Ranking minibinder variants against ribosomal protein L19

A tyrosine lies on a strand of 50S ribosomal protein L19 from Candidatus Rokubacteria bacterium, offering an aromatic ring on a surface rich in arginine. This protein is our target, and the binder is a helical miniprotein of 94 residues. Every structure and every verdict on binding here comes from computation, not from experiment.

Target sequence: MAKPKPEKKPATPATSRVLPMELKIGDRLVDETGEREVVGRPYTTAGGKNVRVRVQRIGEPGSRHLRTWGAHERISVKRTTAEEGKR

Starting binder: GLVEQVIYNARMIDQPFGSIATIKDLIIEVAEELRAVRRARRMDLAEARSLIAEIRQMARDIPDNSYEIGVYKRRILELLRRIERAVENGEFDN

Here is the predicted structure of the unmutated complex.
Amino acid sequence: MAKPKPEKKPATPATSRVLPMELKIGDRLVDETGEREVVGRPYTTAGGKNVRVRVQRIGEPGSRHLRTWGAHERISVKRTTAEEGKR
Amino acid sequence: GLVEQVIYNARMIDQPFGSIATIKDLIIEVAEELRAVRRARRMDLAEARSLIAEIRQMARDIPDNSYEIGVYKRRILELLRRIERAVENGEFDN
């Protein structure tokens, strides 16, 4: 009986823990209220203590809003091949 | 129109890079979305208020370190107050 060899774990989007300024457009954030997508570049405020990022619920452009974290918080994101391409 | 004036004042902030450049570009982007919401369909008051709140927070996030930047920042904030009143009064125009 073949030991299963194909454990290509399903191509789970790579989960990373990042600082908020490292977020990239397209990153997915998951919390208890659902999944959100980053749709704008992060910027610092409060003298560098906070970071704001524009996000939306997946597939719902009318849900766009700003989300804020402390600049040193670590955030779990799902990033499906966030290769560069961004200049 | 008032939204176009927000866009104009954000463009007058002469910052080619850095956080201020990012903020003003986002203000322009969100203001364009606000224009599109008004033009495309009947106004969704909640969506318009949400877009206005985003722009307001972005404008507040602009640091007041420069006289010129502070002038445009205050103009944008005042324009947003007028836009919000127009939305509340059913007069959100152009």

From helix 2 of the binder, Thr22, Ile23 and Leu26 gather around that tyrosine, the target's Tyr43, and Met58 and Asp61 join them from helix 3. Each round makes one mutation in the working design, meaning the best variant so far, and is judged against it.

Round 1 changes Gln57 to Ser on helix 3, where the glutamine rests against the target's Arg52 and Leu66. This mutation is predicted to weaken binding and is dropped. The variant has no reliable placement on the target, perhaps because serine is too short to reach those neighbours.

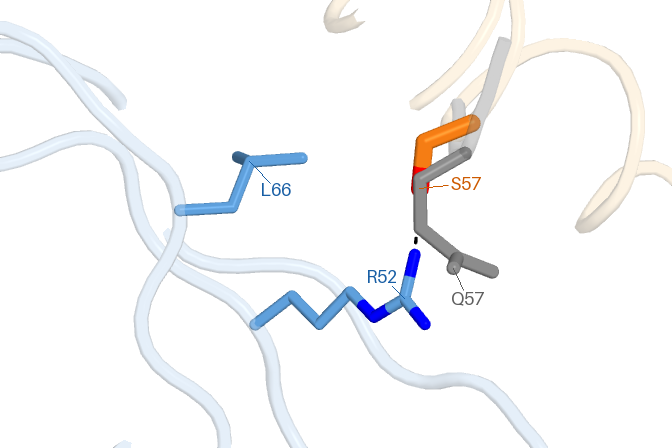
Gln57 to Ser beside Arg52 and Leu66, with the old side chain in gray, the new one in orange and target residues in blue. Dashes in these pictures mark polar contacts in a single prediction; the description keeps to bonds found in a majority of the models.

Round 2 changes Ile23 to Val on helix 2. The isoleucine leans on the target's Tyr43. Following this mutation, the binder is expected to bind far more weakly, so Ile23 stays. No convincing complex emerges. Valine is only one carbon smaller, which suggests that the fit against the ring has little slack.

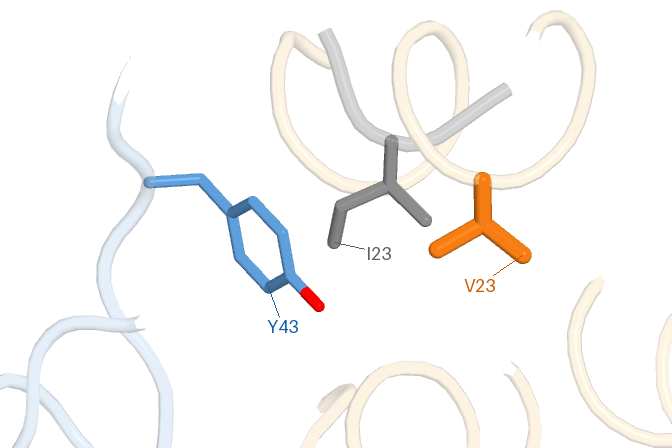
Ile23 to Val, laid onto the earlier pose, with the target's Tyr43.

Round 3 changes Asp61 to His. The aspartate nestles against the target's Tyr43, Thr45 and Arg52, hydrogen bonding to the first two and forming a salt bridge with the third. In the modelling, the mutation appears to compromise binding severely, and it is set aside. The binder's position becomes uncertain. A bulkier, mostly neutral ring probably cannot stand in for the carboxylate.

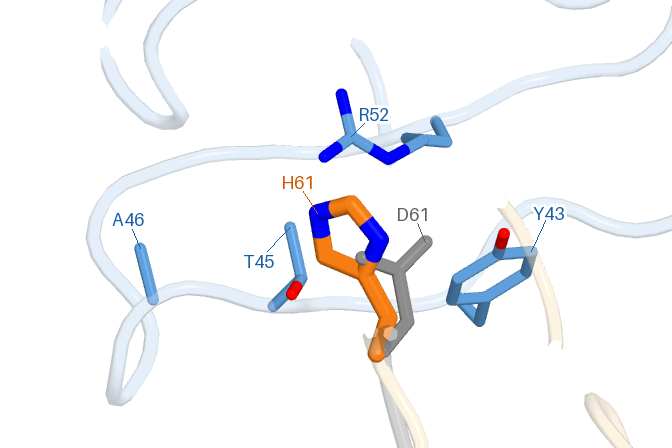
Asp61 to His, overlaid on the earlier pose, with the target's Tyr43, Thr45, Ala46 and Arg52.

Round 4 changes Glu54 to Phe on helix 3. The glutamate lies against the target's Arg54 and His65 and pairs its charge with the arginine. The mutation greatly weakens predicted binding and is discarded. No dependable pose results, and a rigid, nonpolar ring may simply suit this polar spot poorly.

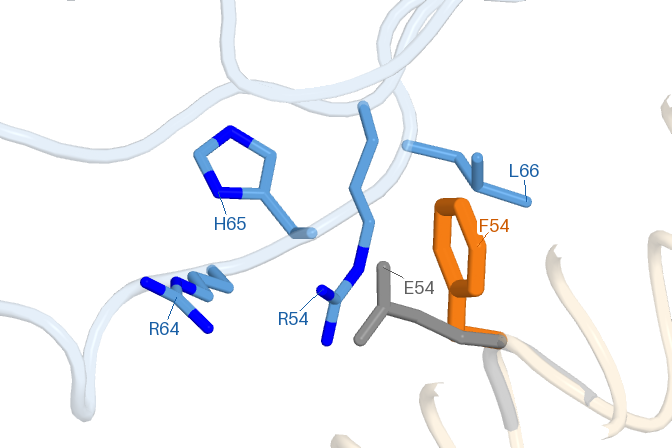
Glu54 to Phe, placed on the earlier pose, with the target's Arg54, Arg64, His65 and Leu66.

Round 5 changes Gln15 to Met in a binder loop, where the glutamine makes no lasting contact with the target. With this mutation, the binder is predicted to bind much more weakly, so Gln15 remains. The complex is poorly defined, and the contacts do not explain why.

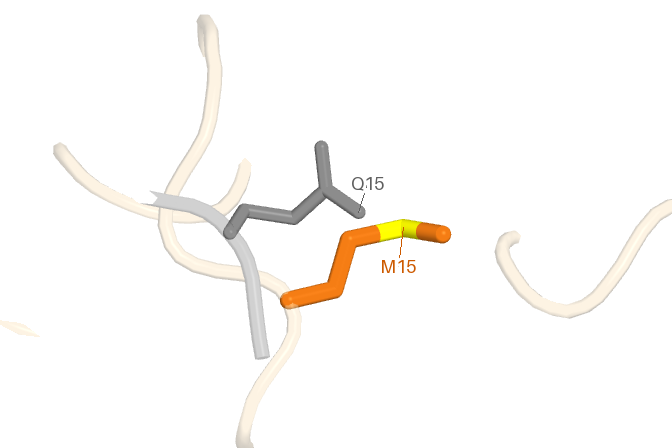
Gln15 to Met, laid onto the earlier pose, with no target residue near enough to draw.

Round 6 changes Glu54 to Trp, again replacing the glutamate that meets the target's Arg54 and His65. By computation, this appears to harm binding badly, and the working design is unchanged. The variant finds no clear seat on the target. As with phenylalanine, aromatic bulk is a plausible cause.

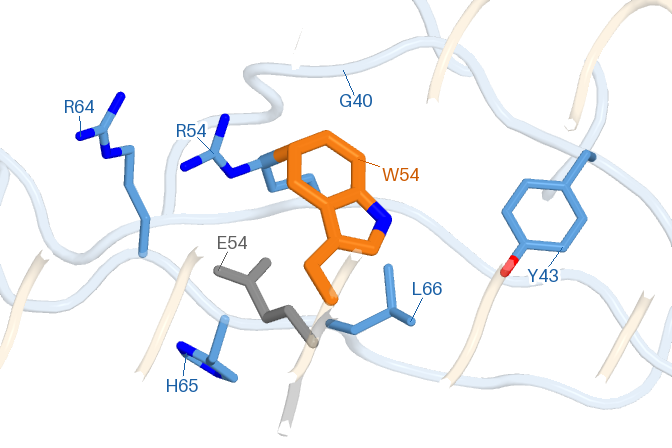
Glu54 to Trp with the target's Gly40, Tyr43, Arg54, Arg64, His65 and Leu66.

Round 7 changes Asp61 to Ile, at the position that engages the target's Tyr43, Thr45 and Arg52. This mutation sharply lowers modelled affinity and is not kept. Its contacts cannot be assigned with confidence, but a hydrocarbon side chain can form neither hydrogen bonds nor a salt bridge, which likely accounts for the loss.

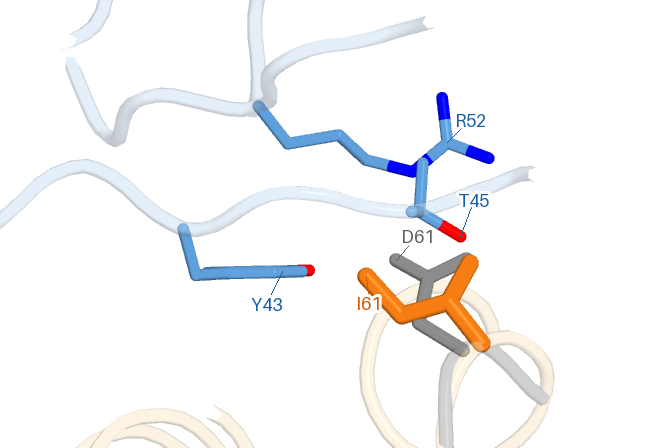
Asp61 to Ile, overlaid on the earlier pose, with the target's Tyr43, Thr45 and Arg52.

Round 8 changes Leu51 to Asp on helix 3. The leucine only grazes the target's Arg54. After this mutation, the binder is expected to hold the target far more weakly, and the variant is dropped. No trustworthy arrangement appears. An acid near an arginine looks attractive, but it may be unwelcome on a binder face that already carries Glu33 and Glu54.

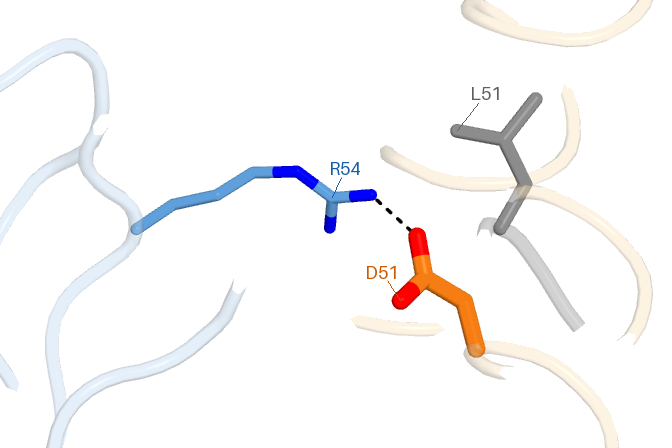
Leu51 to Asp with the target's Arg54.

Round 9 changes Asp61 to Ser, exchanging the partner of the target's Tyr43, Thr45 and Arg52 for another small polar residue. In the prediction, this appears to undermine binding heavily, so Asp61 stays. The docking is left unresolved. A hydroxyl can hydrogen bond, but presumably lacks the reach and charge needed here.

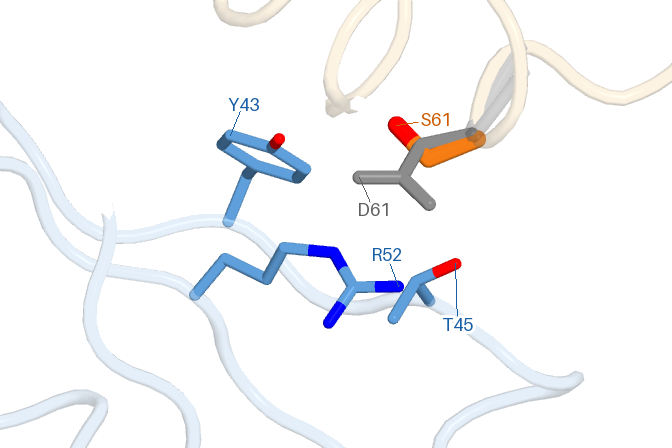
Asp61 to Ser, placed on the earlier pose, with the target's Tyr43, Thr45 and Arg52.

Round 10 changes Leu51 to Lys, replacing the leucine that brushes the target's Arg54. This mutation greatly strengthens predicted binding, and the variant becomes the working design. Lys51 sits close to Arg54, a pairing of like charges that cannot itself explain the gain. Elsewhere, the binder's Glu29 gains a salt bridge to Arg54, while its Glu54 keeps a salt bridge to that arginine but no longer presses against it. The lysine may balance the binder's cluster of acids and favor a better arrangement around Arg54. It pays to look beyond the mutated residue.

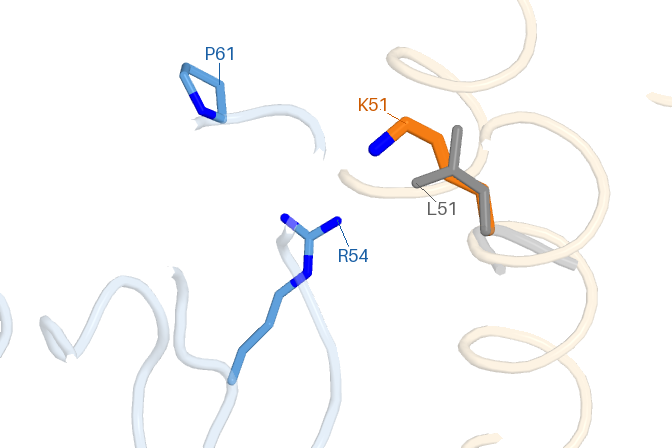
Leu51 to Lys with the target's Arg54 and Pro61.

Round 11 changes Glu47 to Val on helix 3, where the glutamate just skims Gly62 in a target loop. Following this mutation, the binder is predicted to bind more strongly, and Val47 joins Lys51 in the working design. Valine makes the same faint contact, so the interface offers no clear explanation. Removing a charge from an acidic part of the binder is one possibility.

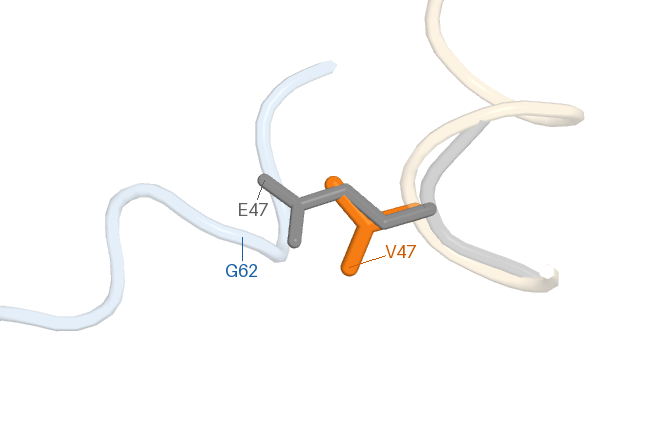
Glu47 to Val with the target's Gly62.

Round 12 changes Glu54 to Trp, now with Val47 and Lys51 present. Here the glutamate forms a salt bridge with the target's Arg54 and rests on His65. By the computed ranking, the mutation appears to compromise binding severely, and it is discarded. Tryptophan lies against the target's His65 and Leu66 but gives up the salt bridge. The binder's Gln57 loses touch with Leu66, while its Glu29 gains a salt bridge to the target's Arg64. The new contacts apparently do not repay what the large ring displaces.

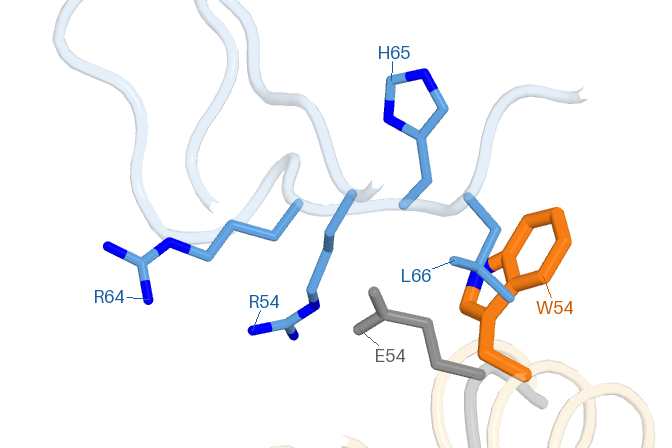
Glu54 to Trp with the target's Arg54, Arg64, His65 and Leu66.

Round 13 changes Met58 to Asp on helix 3. The methionine fits against the target's Tyr43 and Leu66. This mutation is predicted to weaken binding greatly, so Met58 remains. No credible bound structure is found. A short, charged side chain would probably lose the nonpolar contact and be costly to shield from water.

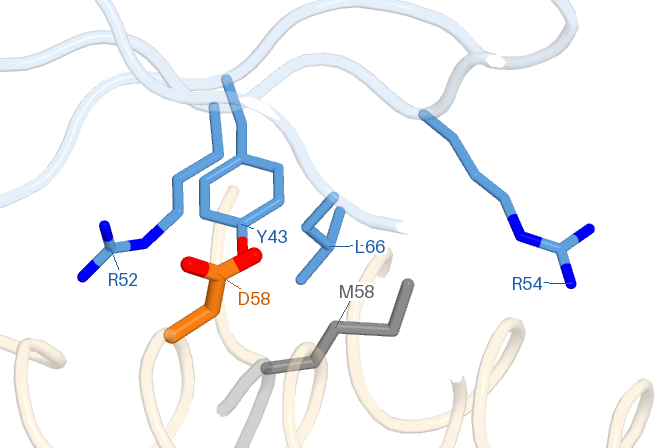
Met58 to Asp, laid onto the earlier pose, with the target's Tyr43, Arg52, Arg54 and Leu66.

Round 14 changes Glu54 to Gln, at the position that pairs with the target's Arg54 and touches His65. With this mutation, the binder is expected to bind about as strongly as before, and the working design keeps glutamate. Glutamine still touches His65, and it hydrogen bonds to Arg54 and to the backbone of the target's Arg64. Set beside the aromatic variants, this suggests that a slender polar side chain matters more than the charge.

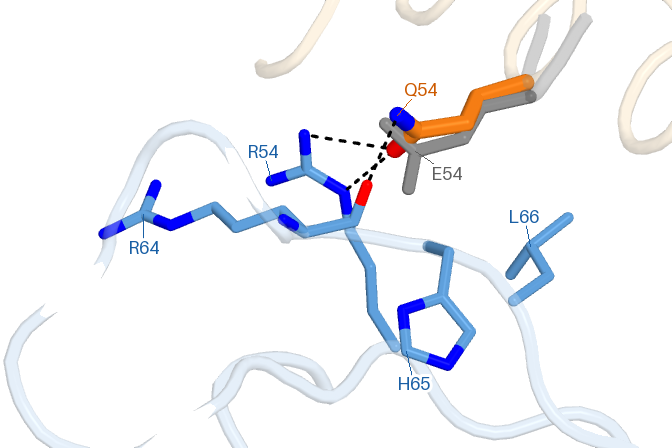
Glu54 to Gln with the target's Arg54, Arg64, His65 and Leu66.

Round 15 changes Gln57 to Tyr, replacing the glutamine that lies along the target's Arg52 and Leu66. In the modelling, the mutation appears roughly neutral and is not carried forward. The tyrosine makes only glancing contact with the target's Tyr43 and Leu66, so glutamine's particular contacts seem dispensable in this design.

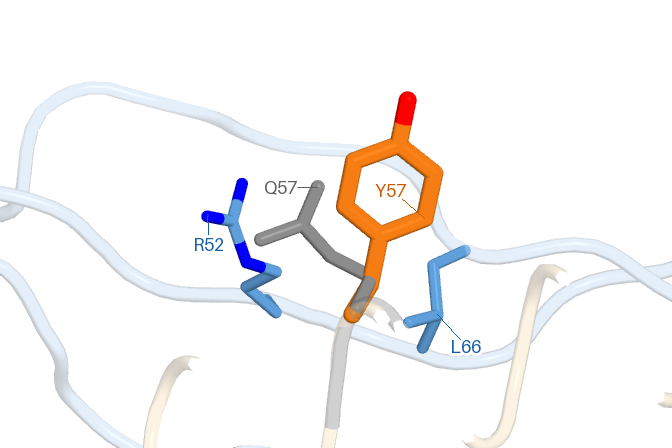
Gln57 to Tyr with the target's Arg52 and Leu66.

Round 16 changes Lys51 to Glu, reversing the charge that sits near the target's Arg54. This mutation sharply reduces predicted binding, and Lys51 stays. The binder can no longer be placed with confidence. Both acids have now fared badly here, supporting the idea that the binder's own nearby charges matter more than a simple pairing with Arg54.

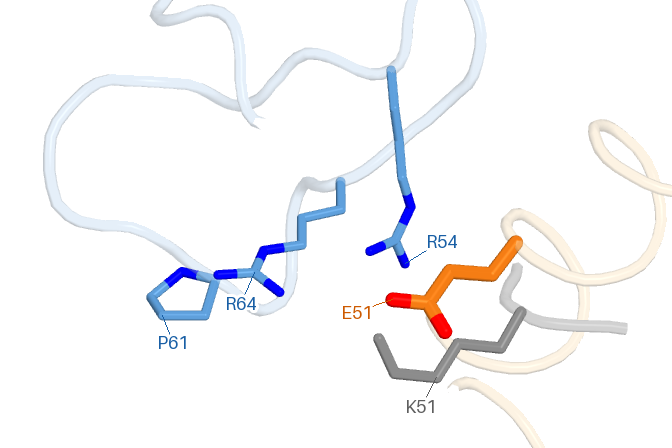
Lys51 to Glu, overlaid on the earlier pose, with the target's Arg54, Pro61 and Arg64.

Round 17 changes Gln57 to Trp, again at the contact with the target's Arg52 and Leu66. After this mutation, the binder is computed to bind far more weakly, and the variant is set aside. The binder shifts on the target, and the tryptophan finds no consistent partner. Since tyrosine is tolerated, the difficulty is probably the size or shape of the double ring.

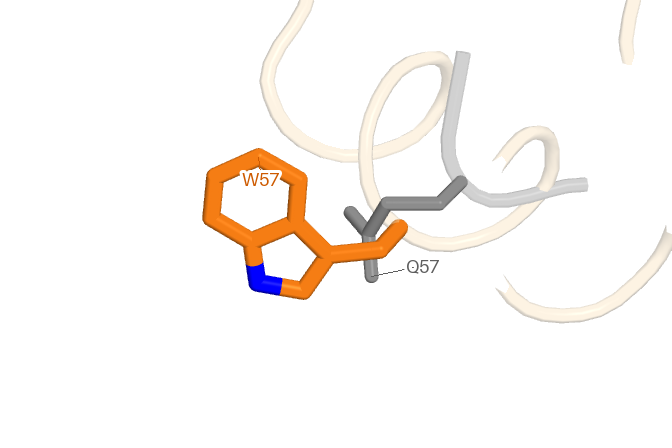
Gln57 to Trp, with the old binder laid onto the new pose and no target residue near enough to draw.

Round 18 changes Asp61 to Ala. In the working design, the aspartate still bonds to the target's Tyr43, Thr45 and Arg52. By computation, the mutation appears to damage binding severely and is dropped. No settled pose emerges. Alanine suits a helix and adds no bulk, so the missing carboxylate is the likeliest cause, as with the other replacements here.

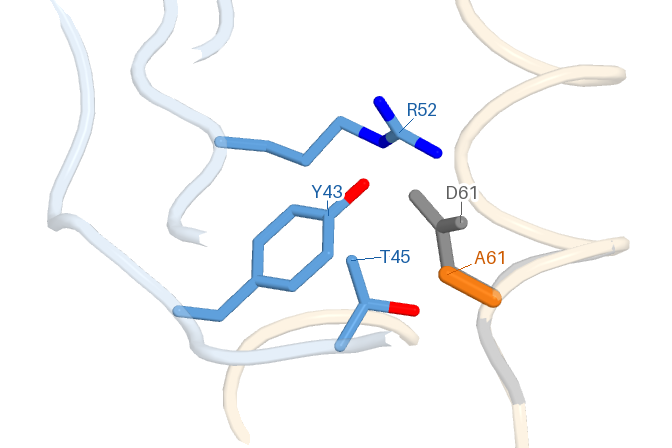
Asp61 to Ala, placed on the earlier pose, with the target's Tyr43, Thr45 and Arg52.

Round 19 changes Ser19 to Ile on helix 2. The serine hydrogen bonds to both the side chain and the backbone of the target's Thr44. This mutation greatly weakens modelled binding, so Ser19 is retained. The bound geometry is uncertain, but isoleucine has no hydroxyl to offer and may also crowd the target's strand.

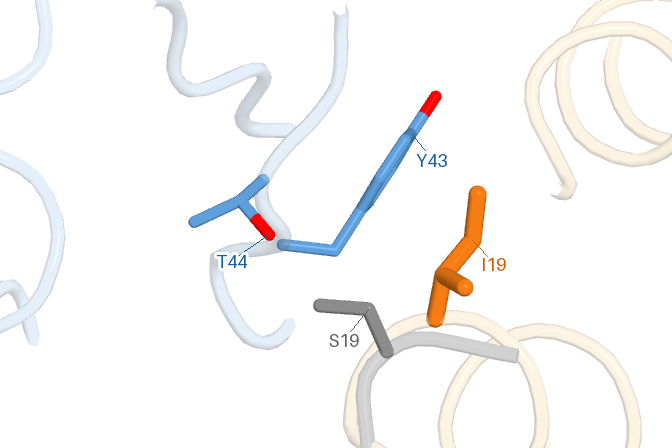
Ser19 to Ile with the target's Tyr43 and Thr44.

The best design overall is the one from round 11, carrying Leu51 to Lys and Glu47 to Val. It is predicted to bind far better than the starting binder, and its interface is modelled with confidence.

Final binder: GLVEQVIYNARMIDQPFGSIATIKDLIIEVAEELRAVRRARRMDLAVARSKIAEIRQMARDIPDNSYEIGVYKRRILELLRRIERAVENGEFDN

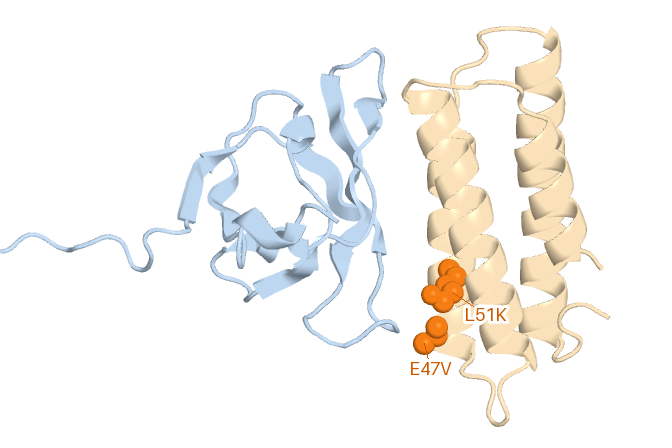
The whole final complex, with the target in pale blue, the binder in pale orange and the changed side chains, Val47 and Lys51, as orange spheres.

Against this target, the predictions favor a snug, largely nonpolar cradle for Tyr43, built from the binder's Thr22, Ile23, Leu26 and Met58, with the methionine also reaching the target's Leu66. They favor precise polar partners alongside it: serine at binder position 19 for the target's Thr44, and aspartate at 61 for its Tyr43, Thr45 and Arg52. Avoid shortening Ile23, putting an acid at 58, placing a bulky nonpolar group at 19 or giving up the carboxylate at 61.

Around the target's Arg54, the favored binder supplies Val30 for packing and Glu29 and Glu33 for salt bridges, with Glu33 also reaching the target's Arg64, although these binder positions are not varied here. Binder position 54 does best with glutamate or glutamine and poorly with aromatic rings, while 57 accepts glutamine or tyrosine and fares worse with serine and much worse with tryptophan. Finally, an arginine-rich target does not reward acids everywhere. At the edge of the interface, the predictions prefer valine to glutamate at binder position 47, and lysine to leucine or either acid at 51.